Client: My target is a DNA-binding transcriptional regulator from Gammaproteobacteria.

Target sequence: MKFGRYNLIQSEKRGQWSMKQFDQSYAEQLFELREMLETHSLQHFLNLPDDDPRWLQAKTMLERHRTLRDSIGSNFRMFSQLDRDFHAMLLSAADNIFFNQSLEIISVIFHFHYQWDESDLKQRNIIAVDEHMTILSALICRSDLDAITALRNHLDTAKQSMIRSIRQHHR

Starting minibinder: MPLSFNEILMIILLTLGFRLASELGFDIEKVREEIKNMSGAEAIEYLIKLLKEASGGDDDDFDIF

Structure prediction before any mutation:
Amino acid sequence: MKFGRYNLIQSEKRGQWSMKQFDQSYAEQLFELREMLETHSLQHFLNLPDDDPRWLQAKTMLERHRTLRDSIGSNFRMFSQLDRDFHAMLLSAADNIFFNQSLEIISVIFHFHYQWDESDLKQRNIIAVDEHMTILSALICRSDLDAITALRNHLDTAKQSMIRSIRQHHR
Amino acid sequence: MPLSFNEILMIILLTLGFRLASELGFDIEKVREEIKNMSGAEAIEYLIKLLKEASGGDDDDFDIF
Repeated sequence: MKFGRYNLIQSEKRGQWSMKQFDQSYAEQLFELREMLETHSLQHFLNLPDDDPRWLQAKTMLERHRTLRDSIGSNFRMFSQLDRDFHAMLLSAADNIFFNQSLEIISVIFHFHYQWDESDLKQRNIIAVDEHMTILSALICRSDLDAITALRNHLDTAKQSMIRSIRQHHR
Repeated sequence: MPLSFNEILMIILLTLGFRLASELGFDIEKVREEIKNMSGAEAIEYLIKLLKEASGGDDDDFDIF
């Protein structure tokens, strides 16, 4: 089995890979990986012992989302840190450093390969905050099916937003 | 012996990290030399840091929703 970094280093066309080569199929595959990682982590979160400090983190995270939601008209650009903290908290329940590192790599891919229309950014952030709060509320209530359903719905919403952005800016 | 889930994920992350570094124009031979004595997790963290610094590191830059 070959180590992937050596194959990548020996690519004959360094620097020819561009953002325009990323399409709907690539986005769908990234969201499939994301769903595996985040669903697994959520299931582990639901099994955390009652005295695990991450339960308090979830409650604090919900309050941070409520605060931003109340002021999101003027503060919608504050979403990025909240989003990173939310997903990092969720994935921490897997107790596996590669889970958090996977989402870090995915966030870089999103940053370099997808353009977000500024006129749409506020609306997408509002939807994501509301969806995060639905996940957090279900998680805190220990409502397993509701939490998993909320997460899957959220990932589908995010995926469709990315596909729409690709269609608008690539073709 | 088959690879564990963690070994597969580590390989995927290294491959993606090097692909992104190549797309951004980093000297891959130099990057490989910098990480050659690191563990897989350390190398991935180094690549993430390198890639984020190249992107400018703005507060708005890295959400995934």

Consultant: All structures and binding effects here, however believable, are computed rather than measured.

Client: What about p.Leu9Met/p.Leu14Ala/p.Phe62Met? In binder helix 1, Leu9 touches target Phe98 and Phe99, and Leu14 has no steady partner. Phe62, in the tail, meets target Ser107, Val108 and His111.

Consultant: Predicted affinity falls from the start, and no reliable pose emerges. Flexible methionines may fit these hydrophobic patches less snugly.

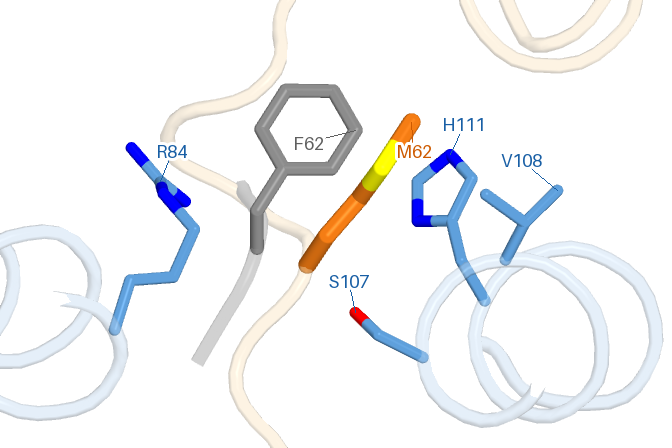
The p.Phe62Met site near target Ser107, Val108 and His111, with the old side chain gray, the new orange and target residues blue. Each close-up shows one of several predicted models, with close polar atoms joined by dashes; the description keeps to bonds found in a majority of the models.

Client: And p.Asp60Tyr/p.Phe62Ser? Besides changing that ring, it alters a tail residue whose backbone hydrogen-bonds to target Ser80.

Consultant: It scores below the start, with its placement uncertain. Serine probably covers too little of the ring's patch, though the tyrosine could also matter.

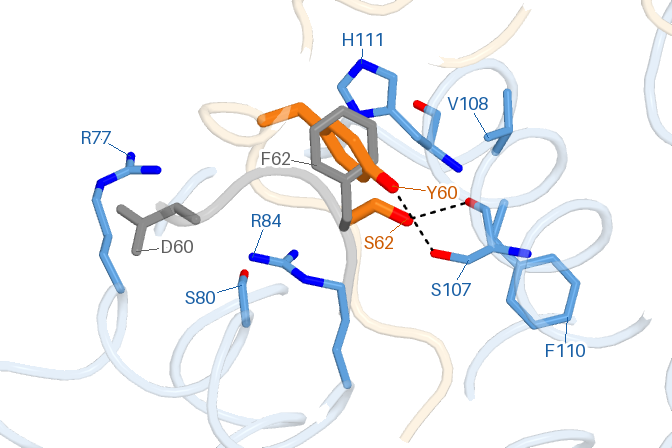
Mutations p.Asp60Tyr/p.Phe62Ser near target Ser80, Val108 and His111.

Client: How does p.Arg32Lys/p.Asp63Ala/p.Ile64Val fare? Arg32, in helix 2, lacks steady contacts. Asp63 hydrogen-bonds to target Ser80 near Asp83, and Ile64 nestles among target Arg34, His87, Leu103, Ser107 and Phe110.

Consultant: Computed binding goes up, making this the working design. Val64 keeps those neighbors, while Ala63 rests against target Phe79, Ser80 and Asp83. Removing repulsion between the aspartates plausibly helps, but no mutation is isolated.

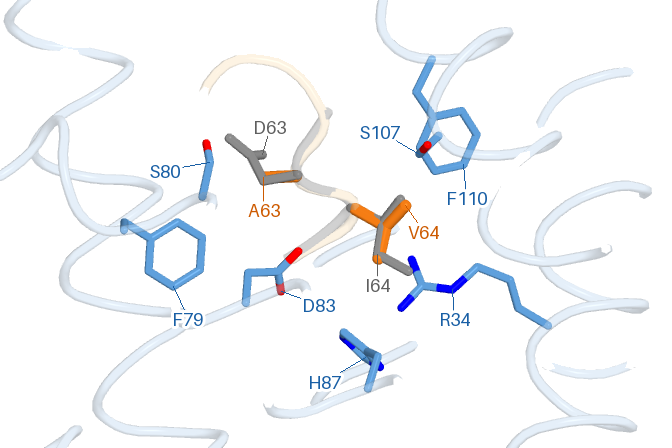
Mutations p.Asp63Ala/p.Ile64Val beside target Phe79, Asp83 and His87.

Client: What of p.Phe5Ala/p.Leu20Pro in helix 1? Phe5 grazes target Asn96, and Leu20 leans on target Ile109.

Consultant: It is far inferior to the working design by the score, with no dependable pose. Proline lacks a backbone amide hydrogen and likely disrupts the helix.

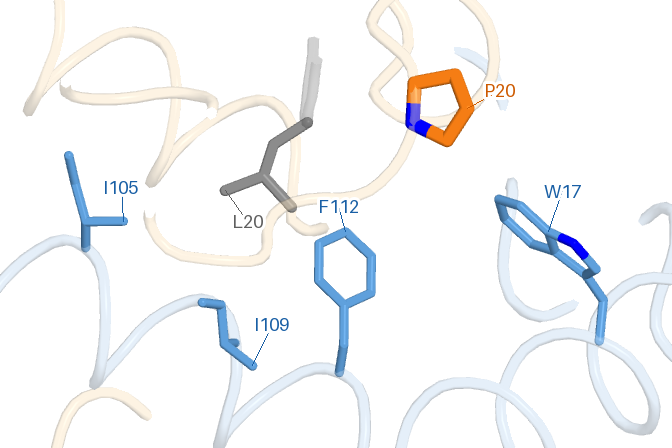
Mutation p.Leu20Pro, overlaid on the earlier pose, near target Ile109 and Phe112.

Client: Consider p.Leu20Val/p.Glu23Val/p.Val64Gln. In helix 1, Leu20 touches target Ile109 and Glu23 target Trp17; Val64 occupies the pocket by target Leu103.

Consultant: The predicted loss is large, and docking is uncertain. Glutamine may suit that partly hydrophobic pocket poorly, and valines tend to weaken helices.

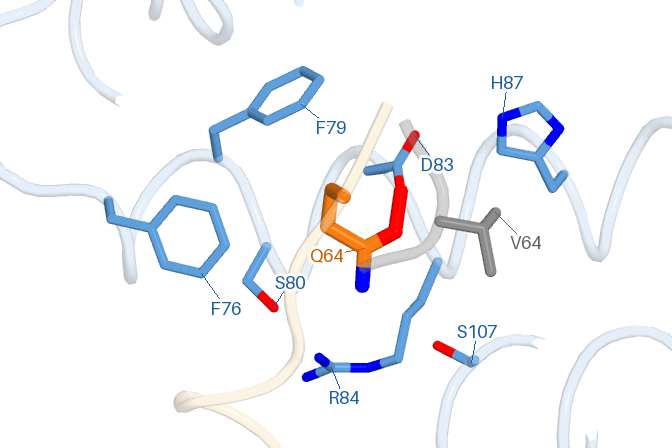
Mutation p.Val64Gln near target Asp83, His87 and Ser107.

Client: And p.Glu23Met/p.Ile44Asn/p.Val64Asn? Two sites recur, while Ile44, in helix 3, lies against target Phe98 and Gln101.

Consultant: Computed binding drops sharply, leaving no trustworthy pose. Both asparagines replace nonpolar packing groups, and burying their amides is probably costly.

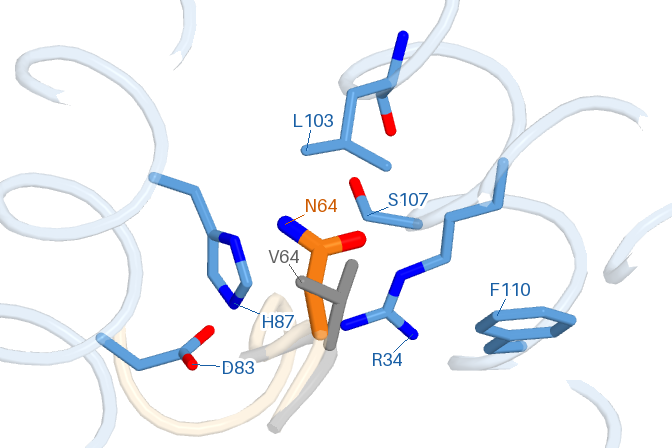
Mutation p.Val64Asn among target His87, Leu103 and Phe110.

Client: What about p.Val31Ile/p.Ile44Ser/p.Phe65Glu? Val31, in helix 2, has no regular partner, and Ile44 sits on target Phe98 and Gln101. Terminal Phe65 touches target Phe79, Tyr114, Trp116, Arg124 and Ala128.

Consultant: This scores below the working design. Ser44 hydrogen-bonds to target Gln101 and Glu65 forms a salt bridge with target Arg124, but their aromatic neighbors are lost. The polar links apparently cannot replace that packing.

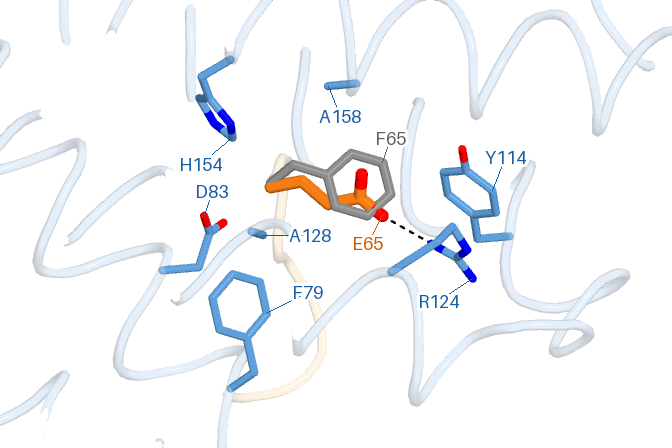
Mutation p.Phe65Glu near target Phe79, Tyr114 and Arg124.

Client: How about p.Phe26Arg/p.Ile44Val/p.Phe62Gln? Phe26, in the loop after helix 1, has no steady contact. The others cover target Phe98 and Val108, respectively.

Consultant: Predicted affinity falls steeply, and the pose is unresolved. Each change removes hydrophobic surface, which might loosen the interface or the fold.

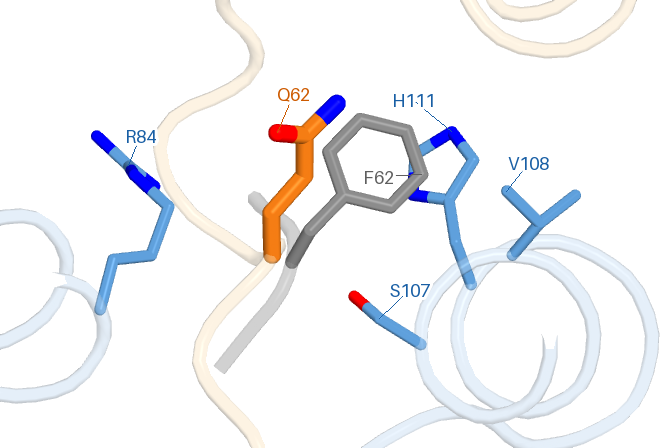
Mutation p.Phe62Gln near target Ser107, Val108 and His111.

Client: And p.Leu24Trp/p.Ala54His/p.Phe65Glu? Leu24, in helix 1, touches target Phe112; Ala54, in helix 3, has no lasting partner; Phe65 lies by target Phe79 and Trp116.

Consultant: The result is a predicted loss. Trp24 keeps target Phe112, and His54 reaches target Ile9. Glu65 again trades ring packing for a salt bridge to target Arg124, making it the likeliest cause.

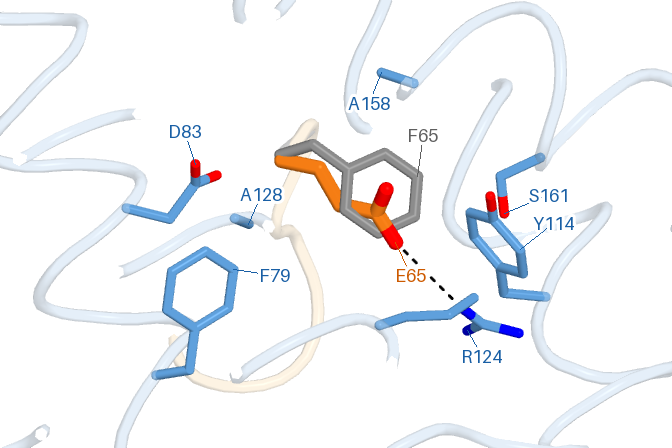
Mutation p.Phe65Glu beside target Phe79, Arg124 and Ala128.

Client: What happens with p.Glu45Gln/p.Phe62Leu? Glu45, in helix 3, brushes target Gln101, and Phe62 covers target Ser107, Val108 and His111.

Consultant: Computed binding goes down. Gln45 hydrogen-bonds to target Gln101, but Leu62 and binder Lys52 both lose target Val108. Leaving that valine less covered may be the cost.

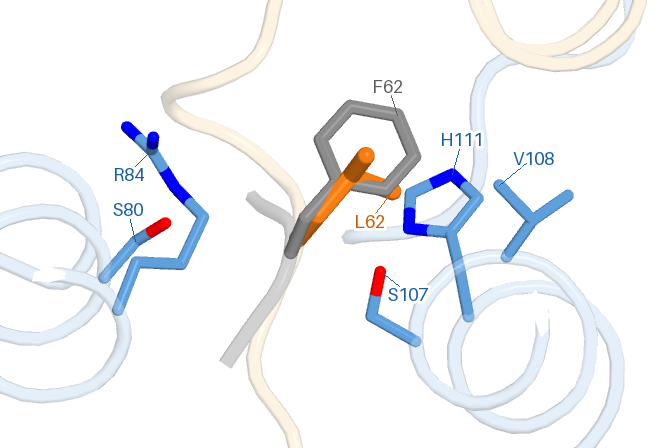
Mutation p.Phe62Leu near target Ser107, Val108 and His111.

Client: And p.Phe18Leu/p.Ser55Met? Phe18, in helix 1, makes no steady contact, while Ser55, ending helix 3, touches target Phe112.

Consultant: It is superior by the score and becomes the working design. Met55 spans target Val108, His111 and Phe112, suggesting that a longer nonpolar chain fills this patch. Leu18 stays off the target but could contribute indirectly.

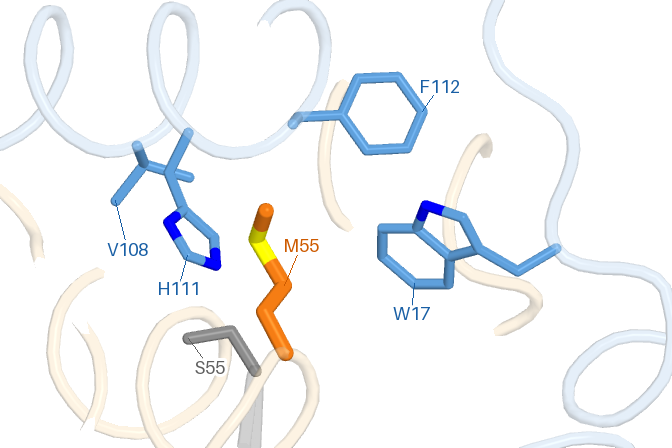
Mutation p.Ser55Met beside target Val108, His111 and Phe112.

Client: What of p.Glu23Gln/p.Phe26Leu/p.Ala63Glu? Glu23 now has no regular partner, Phe26 touches target Leu8 and Ile9, and Ala63 meets target Phe79, Ser80 and Asp83.

Consultant: Predicted affinity falls. Gln23 gains target Trp17 and Gln21, but Leu26 loses its contacts. Glu63 hydrogen-bonds to target Ser80 while putting negative charge back beside target Asp83, probably an unfavorable exchange.

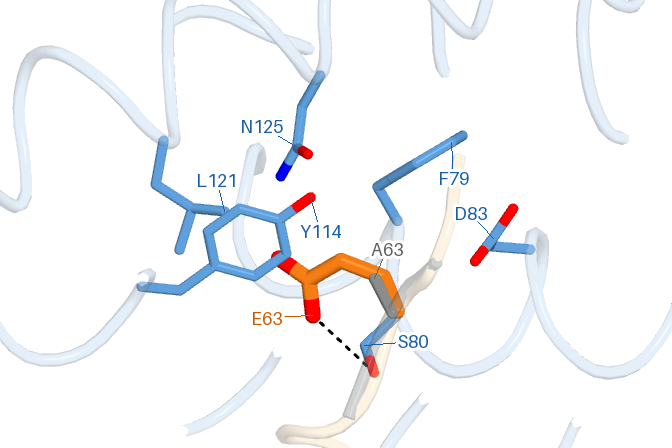
Mutation p.Ala63Glu near target Phe79, Ser80 and Asp83.

Client: Consider p.Leu16Phe/p.Ala41Gln/p.Glu53Arg. Leu16, in helix 1, touches target Ile105. In helix 3, Ala41 meets target Ile97 and bonds through its backbone to target Gln101; Glu53 has no steady partner.

Consultant: It scores far below the working design. Phe16 adds target Ile109, but Gln41 loses the backbone bond, and binder Met55 leaves target Val108. Bulkier side chains may nudge the helices out of position.

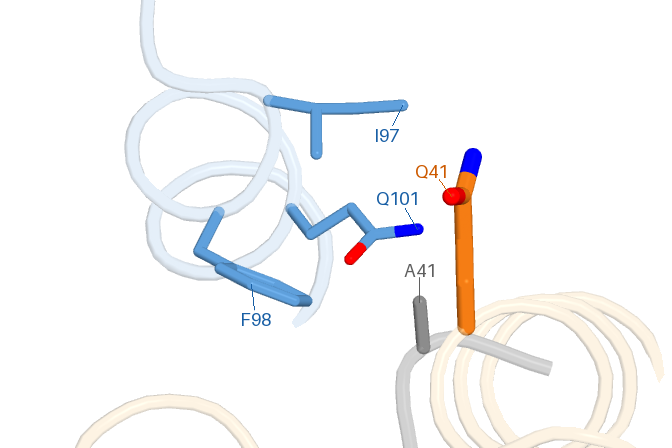
Mutation p.Ala41Gln near target Ile97, Phe98 and Gln101.

Client: And p.Leu24His/p.Tyr46Asp/p.Ala63Gly? Leu24 touches target Trp17 and Phe112, Tyr46 in helix 3 skims target Arg5 and Leu8, and Ala63 sits against target Phe79.

Consultant: Computed binding goes down a long way, although His24 adds target Arg14 and Asp46 pairs with target Arg5. Gly63 makes only glancing contacts, and binder residues 61 and 62 lose interactions too, so the tail may be too flexible.

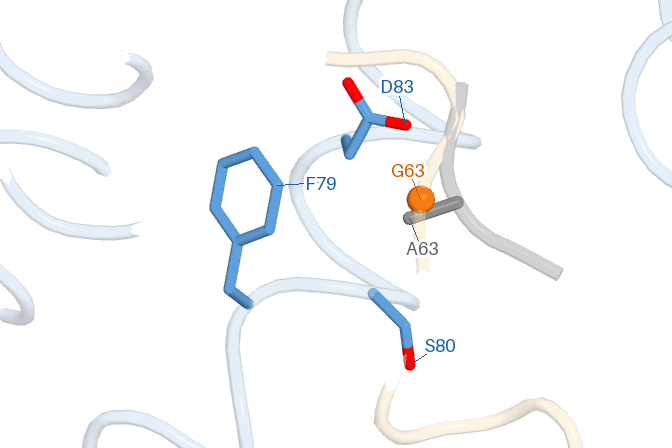
Mutation p.Ala63Gly near target Phe79, Ser80 and Asp83.

Client: How does p.Phe5Ser/p.Lys52Ser/p.Phe62His do? Phe5 grazes target Phe99. Lys52, in helix 3, forms a salt bridge with target Glu104 and, like Phe62, touches target Val108.

Consultant: A large predicted loss follows, with no credible pose. Serine is too short and uncharged to keep that bridge, and histidine may be too polar here.

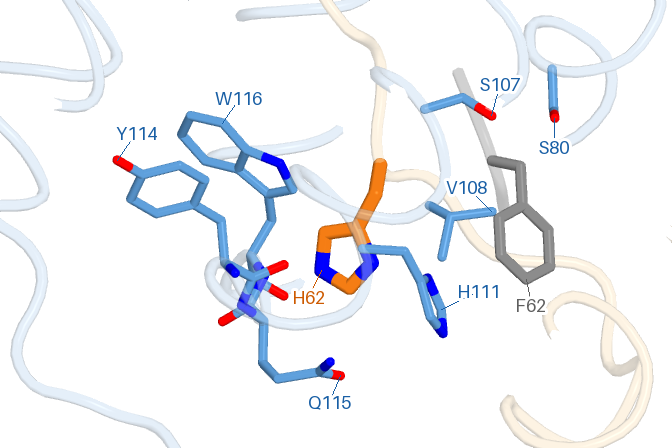
Mutation p.Phe62His, overlaid on the earlier pose, near target Val108 and His111.

Client: What about p.Asn6Ile/p.Tyr46Trp? Asn6, in helix 1, hydrogen-bonds to target Asn96 and touches Phe98; Tyr46 just reaches target Arg5 and Leu8.

Consultant: It is inferior by the score. Trp46 meets target Phe3 and Leu8, and Ile6 keeps target Phe98 but forfeits the hydrogen bond. That may matter, as may binder Met55 losing target Val108.

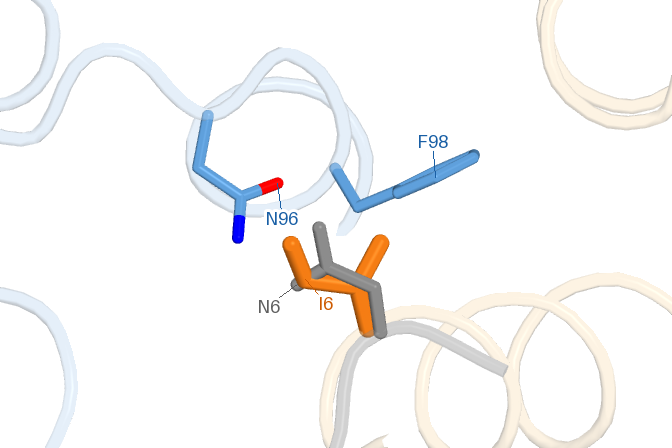
Mutation p.Asn6Ile beside target Asn96 and Phe98.

Client: And p.Glu53Asp/p.Phe62Met? Glu53 lacks a steady partner, while Phe62 covers its usual patch and makes a backbone bond to target Ser80.

Consultant: Predicted affinity falls. Asp53 brushes target Arg5, and Met62 keeps the patch but not the bond. Binder Ala41 and Lys52 also lose packing, hinting at a looser fit.

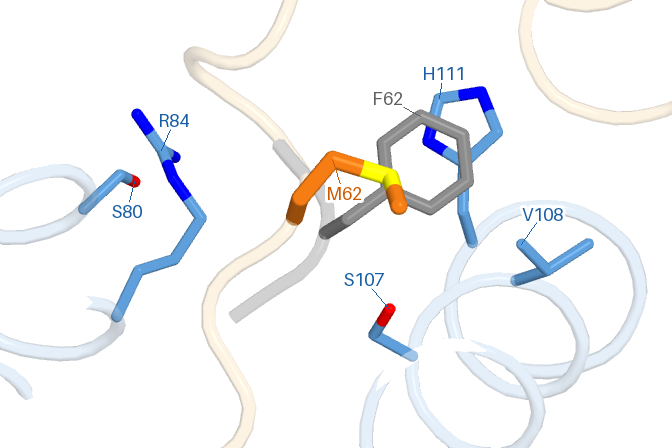
Mutation p.Phe62Met near target Ser80, Val108 and His111.

Client: What of p.Leu14Ile/p.Gly57Val/p.Phe62Leu? Neither Leu14 nor Gly57, early in the tail, steadily touches the target; Phe62 contacts target Ser80, Ser107, Val108 and His111.

Consultant: Computed binding goes up greatly, so this becomes the working design. Val57 reaches target His111, Leu62 keeps the ring's partners, and Ile14 remains uninvolved. Binder Leu16 trades target Ile105 for Tyr26 and Leu30. Valine may steady the tail; since Leu62 appeared earlier in a predicted loss, its effect may depend on its neighbors.

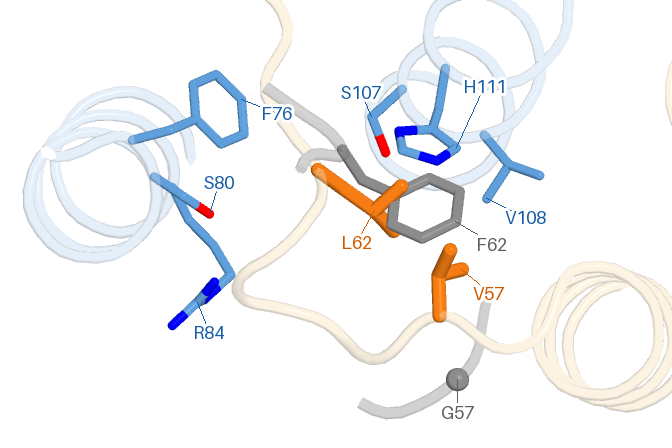
Mutations p.Gly57Val/p.Phe62Leu near target Ser107, Val108 and His111.

Client: And p.Ile48Phe/p.Asp60Gln/p.Val64Asp? Ile48, in helix 3, touches target Glu104 and Ile105. Asp60 forms salt bridges with target Arg77 and Arg84, and Val64 fills its pocket.

Consultant: It scores far below the working design, with no reliable placement. Glutamine gives up the bridges, aspartate would put charge near target Asp83, and phenylalanine might crowd the interface.

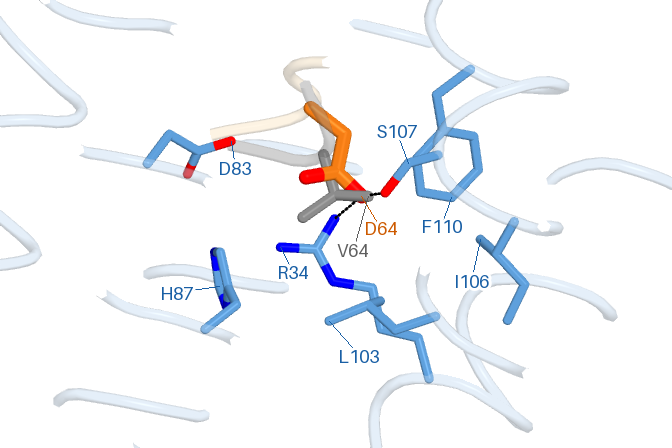
Mutation p.Val64Asp among target Asp83, His87 and Leu103.

Client: Which design comes out best?

Consultant: The one carrying p.Leu14Ile/p.Phe18Leu/p.Arg32Lys/p.Ser55Met/p.Gly57Val/p.Phe62Leu/p.Asp63Ala/p.Ile64Val. It scores far above the start, with a confidently predicted interface.

Its sequence: MPLSFNEILMIILITLGLRLASELGFDIEKVKEEIKNMSGAEAIEYLIKLLKEAMGVDDDDLAVF

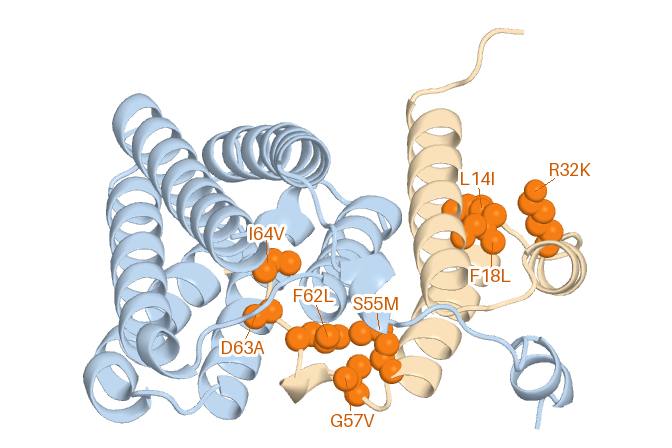
The final complex, with the target pale blue, the binder pale orange and side chains differing from the start as orange spheres.

Client: So what does this target want from a binder?

Consultant: The predictions favor nonpolar coverage of the target surface from Phe98 to Phe112, supplied by binder Leu9, Leu13, Leu20, Ile44, Ile48 and Met55. Polar support comes from binder Asn6 to target Asn96, Lys52 to target Glu104, and Asp60 to target Arg77 and Arg84.

In the binder's tail, they favor valine at 57 and leucine at 62 together against target His111, alanine at 63, a branched hydrophobe at 64 and an aromatic ring at 65. The tail's backbone also hydrogen-bonds to target Arg34, Ser80 and Asp83.

They disfavor polar replacements at binder positions 44, 62 and 64, acids or glycine at 63, glutamate at 65 and proline within helix 1. Added polar bonds generally fail to make up for lost packing. Because every candidate combines mutations, each single-position preference remains an inference.